Substitutions in a minibinder designed against dTDP-4-dehydrorhamnose 3,5-epimerase

The starting design is a 92-residue minibinder that lies against dTDP-4-dehydrorhamnose 3,5-epimerase with four helices and a connecting loop. All structures and effects described here come from computation, and none has been measured.

Target: MNFTPTPLSSSYLIDLNPFQDERGWFARYFSKDLFEQIGHTKEWVQMNHSVTYKKGTIRGMHFQVKPYREVKMVRCIAGSVYDVIVDLREGSPTFLQWYGVELSAANRRMLYIPEGFAHGFQCLADNCELLYHHTEFYTPAAEAGLRYNDPLLNIAWPLPVTLLSPRDEKHPYLTEDFKGI

Starting design: DDDDDDDDEELAELFKERFKLVKEFKKLLKDNEDLREDFWDFLKKLHPDESYDELAEKVQKFFSKEGRFDLLEAFNKLYKVSEKIREVYRRR

Binder helix 1 rests on the target strand around Q97 to G100, and helix 2 covers target L152 and L174 to E176. The following loop and helix 3 meet target N149 to N154, while helix 4 runs past target A156 toward Y82. Each round modifies the reference, meaning the best design so far. Substitutions always refer to the binder.

Round 1 combines K23W, at a lysine that grazes target P93 and Q97, with L55Y, at a leucine packed on target N149. The variant is a poorer predicted binder than the starting design and is dropped. It has no reliable pose, so its contacts cannot be read. Either larger ring might crowd the interface.

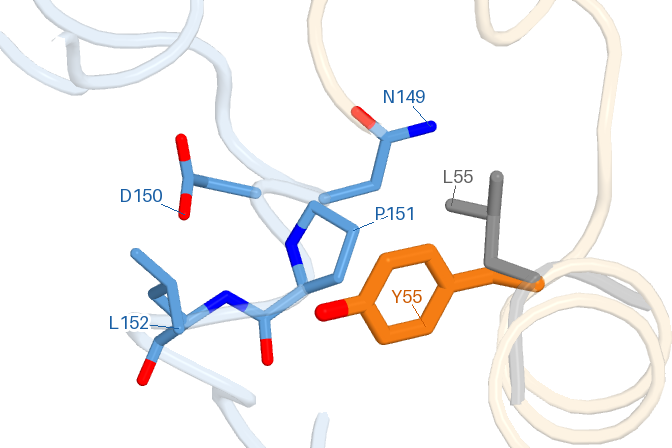
L55Y overlaid on the earlier pose near target N149 to L152, with the old side chain gray, the new one orange and target residues blue. Throughout, dashed lines are the polar contacts of just the one model drawn; the discussion ignores those that don't recur across predictions.

Round 2 makes I85H in helix 4, where the isoleucine only brushes target Y82 and W98. Predicted affinity rises, and H85 is kept. The histidine hydrogen-bonds to target Y82 and packs on W98 and A156. Its ring probably suits this site by offering both a flat packing surface and a polar nitrogen.

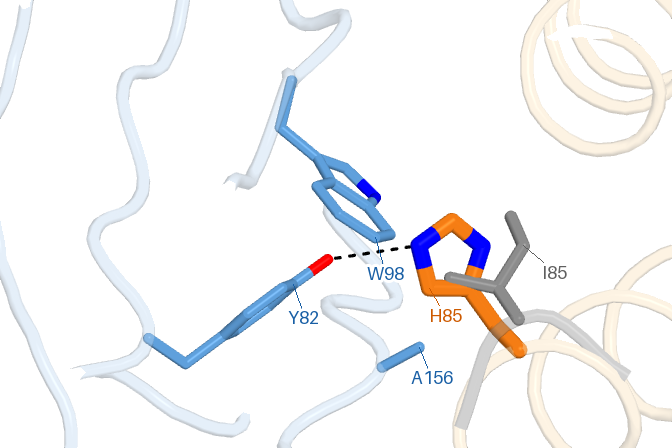
I85H with target Y82, W98 and A156.

Round 3 pairs K26R with R86P. The lysine hydrogen-bonds to the backbone of target F95, and the arginine lies on target A156, W157 and P158. The pair scores below the reference and is set aside. No dependable pose emerges. Proline lacks the backbone NH that a helix needs, making R86P a suspect, though this round cannot separate the two.

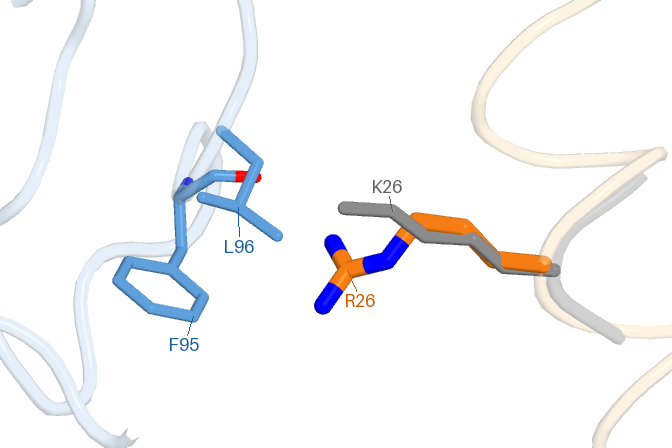
K26R overlaid on the earlier pose, with target F95 and L96.

Round 4 introduces P48K and S82N. The loop proline's backbone hydrogen-bonds to target R147, and the serine bonds to target N154. By the model, this variant is more likely to bind, and both substitutions carry forward. Binder K48 retains the backbone bond and adds packing on target Y173. Binder N82 bonds to both the side chain and backbone of target N154 and touches A156. Longer reach may help at either site.

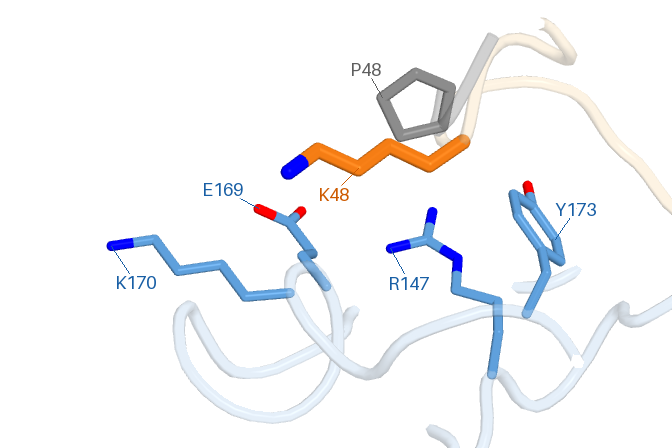
P48K with target R147, E169, K170 and Y173.

Round 5 tests K26R alone, again replacing the lysine bonded to the backbone of target F95. The result is superior by the score and becomes the reference. Arginine bonds to the backbones of target F95 and L96 and packs on L96, plausibly because its broad guanidinium group can span neighboring carbonyls. This points to R86P as the liability in round 3.

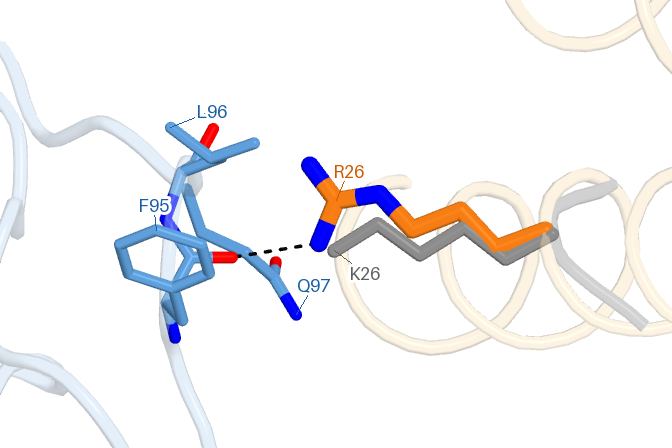
K26R with target F95, L96 and Q97.

Round 6 brings L78I, at a leucine in marginal contact with target N154, and Y89M, at a tyrosine resting on target Y82 and P158. The variant is a better predicted binder, and both are retained. I78 now packs on target N154, while M89 keeps the tyrosine's partners. Elsewhere, binder F19 gains a backbone bond to target Q97, and binder K48 bonds to the backbone of target K170. The fit of helix 4 may improve, but neither substitution can be credited alone.

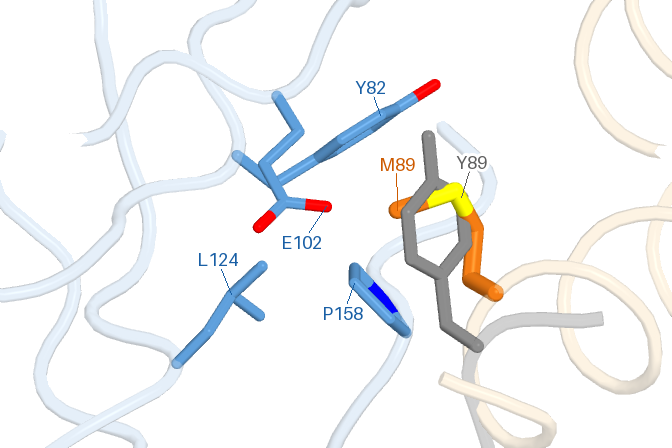
Y89M with target Y82, E102, L124 and P158.

Round 7 applies F39L and L43F to helix 2 residues that both pack on target L152. Predicted affinity falls, so the reference stands. F43 reaches target P151 as well as L152, but L39 nearly loses L152, and binder K48 lets go of target K170 and Y173. Moving the ring along the helix apparently fails to reproduce the original packing.

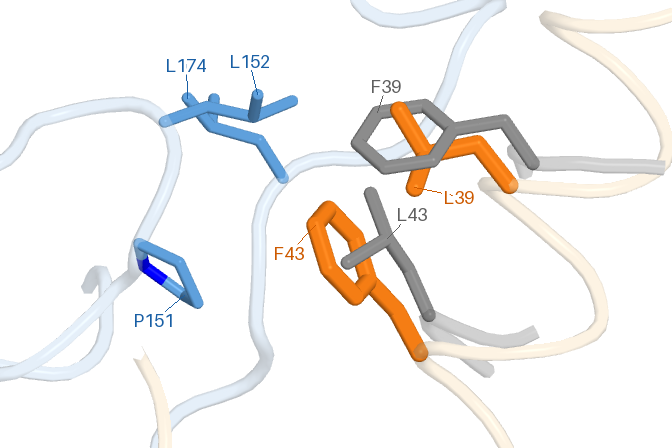
L43F and F39L with target P151, L152 and L174.

Round 8 joins F15L to K48Y. The phenylalanine covers target W98, Y99 and G100, and the lysine contacts target R147, K170 and Y173. This design scores far below the reference and is discarded. L15 no longer reaches target G100. Y48 adds packing on target P172 but loses the bond to the K170 backbone. Either loss could contribute.

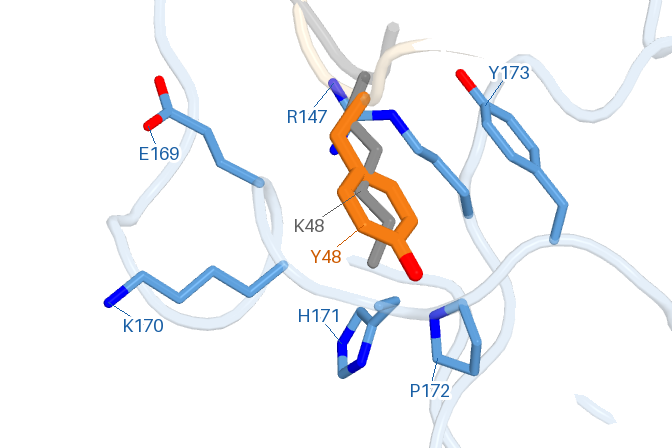
K48Y with target R147 and E169 to Y173.

In round 9, R18I replaces an arginine packed on target W98, and H85F replaces the histidine that bonds to target Y82 and touches A156. The variant is much less likely to bind, by the model, and is not kept. I18 still meets target W98, while F85 packs on Y82 and A156 but cannot form the hydrogen bond. Helix 1 also loses contacts with target Q97 and F95. The missing polar groups may explain this, though their shares are unknown.

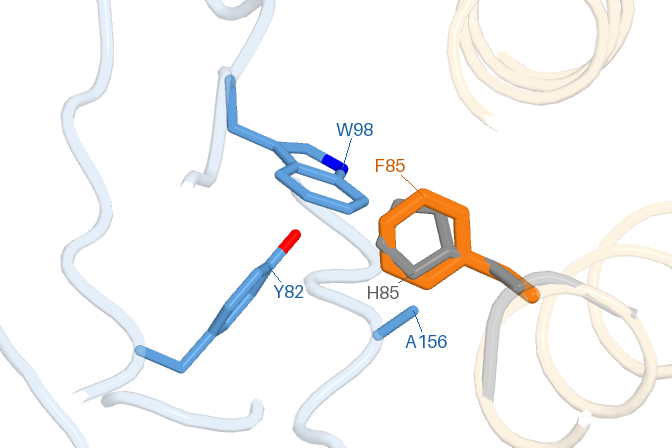
H85F with target Y82, W98 and A156.

Round 10 makes F19E, at a phenylalanine that packs on target P7, L8 and Q97 and forms a backbone bond to Q97. Predicted affinity falls sharply, and F19 stays. Glutamate keeps only the packing on target Q97. The likely cost is exchanging a ring for a charge beside the nonpolar P7 and L8.

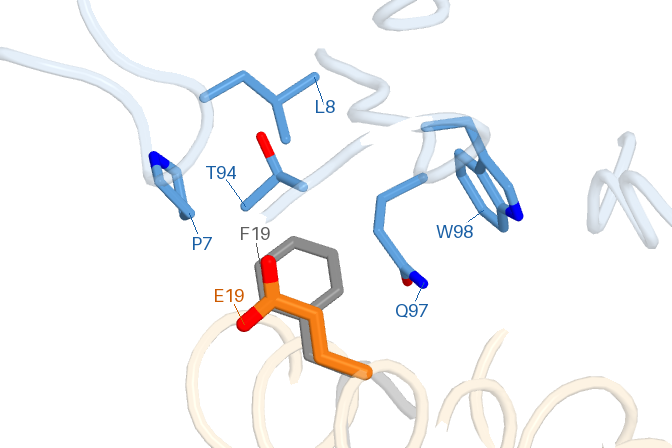
F19E with target P7, L8, T94, Q97 and W98.

Round 11 isolates F15L, removing the ring that spans target W98 to G100. It is inferior by the score and is dropped. Leucine holds target W98 and Y99 but misses G100, suggesting that a broad ring better covers the strand where glycine leaves it exposed. The decline is smaller than in round 8, so K48Y probably added to that loss.

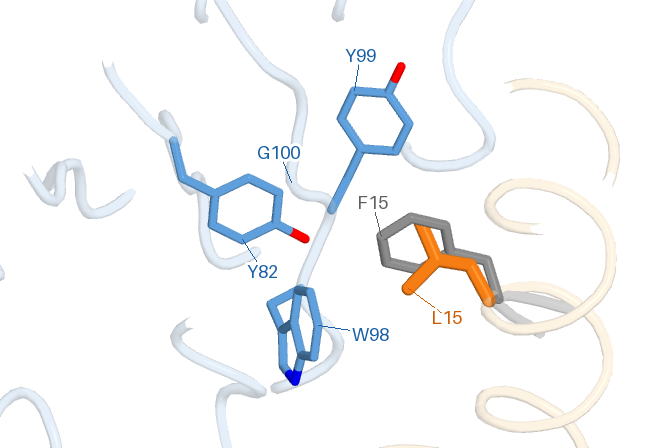
F15L with target Y82, W98, Y99 and G100.

Round 12 couples F15S, at the same phenylalanine, with R86Y, at an arginine that packs on target A156 and bonds to the W157 backbone. The variant is a far poorer predicted binder and is abandoned. The model cannot place it with confidence. Serine would remove more packing surface than leucine did, but the tyrosine's part is unresolved.

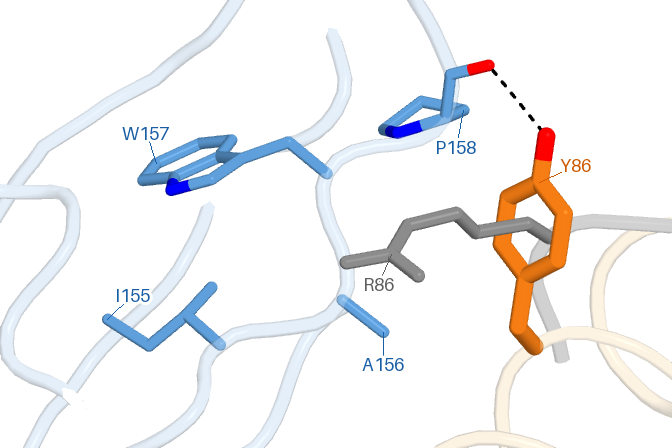
R86Y overlaid on the earlier pose, with target I155 to P158.

Round 13 makes H47P, at a loop histidine whose backbone bonds to target Y173, and V81I, at a valine without persistent target contact. The pair scores above the reference and replaces it. P47 preserves the backbone bond, and I81 also makes no lasting contact, but binder L46, Y52 and L55 gain packing on target P151. The benefit may be indirect, through a stiffer loop or better packing within the binder.

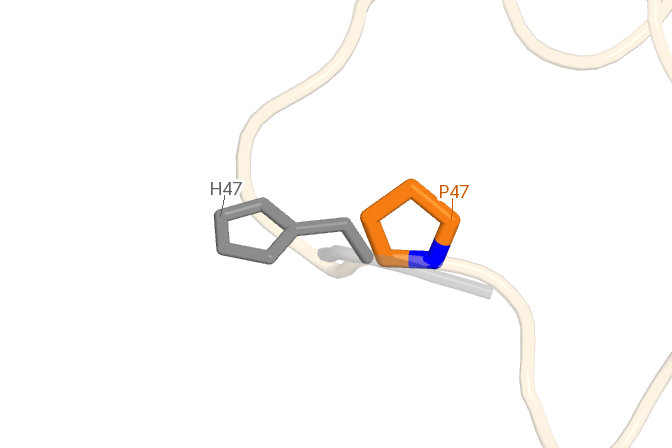
H47P, with no target residue near enough to be drawn.

Round 14 combines Y52P and K80S. The tyrosine packs on target N149, P151 and N154 and hydrogen-bonds to N154, whereas the lysine has no stable target partner. Predicted affinity is essentially unchanged, and the reference is retained. P52 touches only target N149, and S80 remains off the interface. New bonds from binder R18 to the backbones of target L153 and N154 may offset the losses.

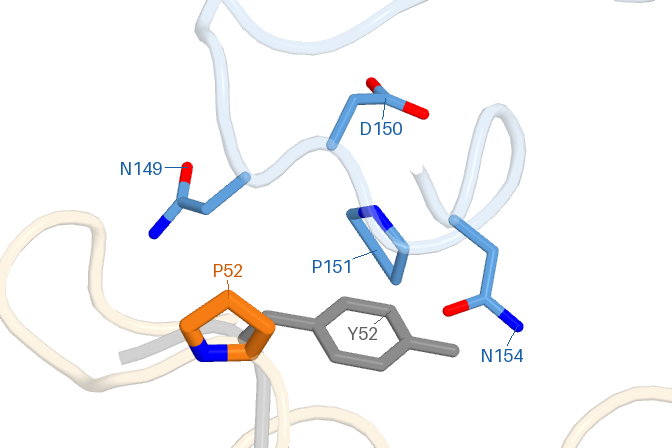
Y52P with target N149, D150, P151 and N154.

Round 15 tests M89Q, where methionine lies on target Y82 and P158. The variant is greatly inferior by the score, so M89 remains. Glutamine touches the same residues, and the contacts alone do not explain the drop. A polar amide may be costly between rings that accommodate the more hydrophobic methionine and tyrosine.

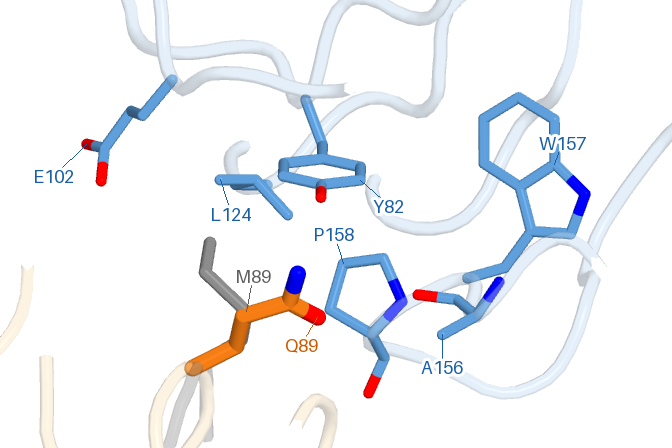
M89Q with target Y82, E102, L124 and A156 to P158.

Round 16 adds L55N to F15L. The leucine packs on target N149, P151 and Y173, and the phenylalanine on W98 to G100. By the model, binding is less likely, and neither is adopted. L15 again misses target G100, and N55 only skims Y173. Binder F25 and F39 lose target L152, although binder D8 gains a salt bridge to target R109. Since F15L alone also scores lower, the cost of L55N is uncertain.

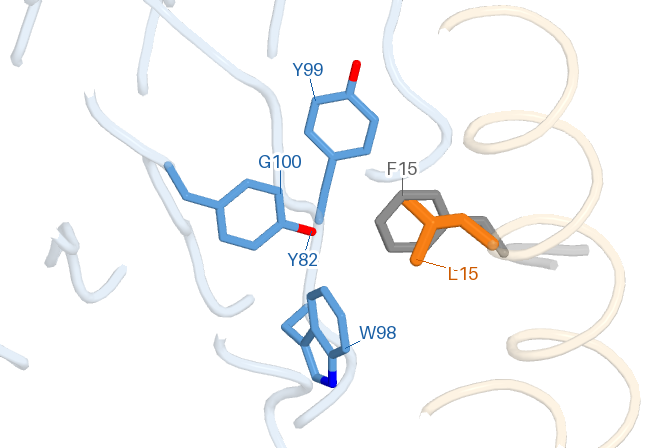
F15L with target Y82, W98, Y99 and G100.

Round 17 makes R86Q, at the arginine now packed on target A156 and W157. The variant scores about level with the reference, which is kept. Glutamine packs on target A156 and bonds to the W157 backbone, suggesting that a positive charge is dispensable here.

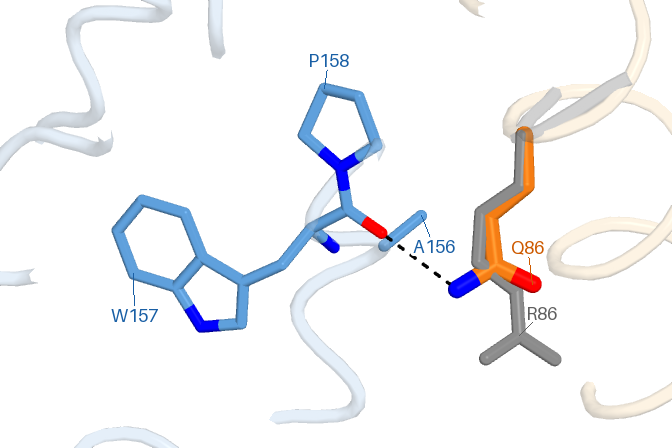
R86Q with target A156, W157 and P158.

The best design is the one from round 13, carrying K26R, H47P, P48K, L78I, V81I, S82N, H85 in place of I85, and Y89M. It is a far better predicted binder than the starting design, with a confidently modelled interface.

Final design: DDDDDDDDEELAELFKERFKLVKEFRKLLKDNEDLREDFWDFLKKLPKDESYDELAEKVQKFFSKEGRFDLLEAFNKIYKINEKHREVMRRR

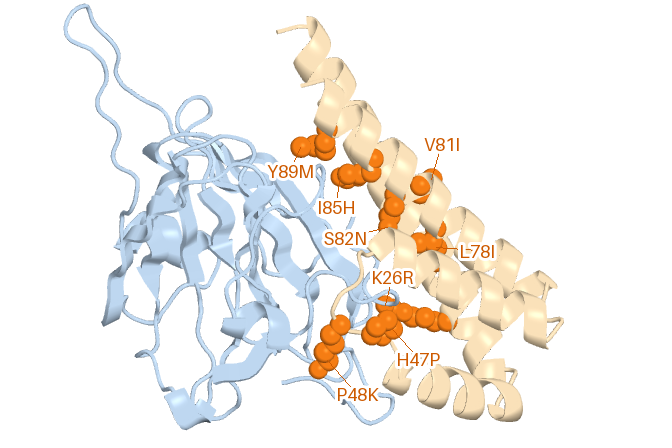
The final complex, with the target pale blue, the binder pale orange and side chains that differ from the start as orange spheres.

The predictions favor hydrophobic coverage combined with well-placed hydrogen bonds. Single substitutions support aromatic rings at binder 15, over target W98 to G100, and binder 19, against target P7 and L8. They also support arginine at binder 26 for the target F95 and L96 backbone, histidine at binder 85 for target Y82, and methionine over glutamine at binder 89, beside target Y82 and P158.

Paired substitutions give less direct support to binder P47 and K48 near target Y173, binder I78 and N82 at target N154, and binder I81. Binder F39, L43 and the untested W40 cover target L152. Binder 86 accepts arginine or glutamine, and binder 52 seems tolerant. The model disfavors shrinking binder F15, placing a charge at 19 or an amide at 89, and exchanging the residues at 39 and 43, and probably also proline at 86 and tyrosine at 48.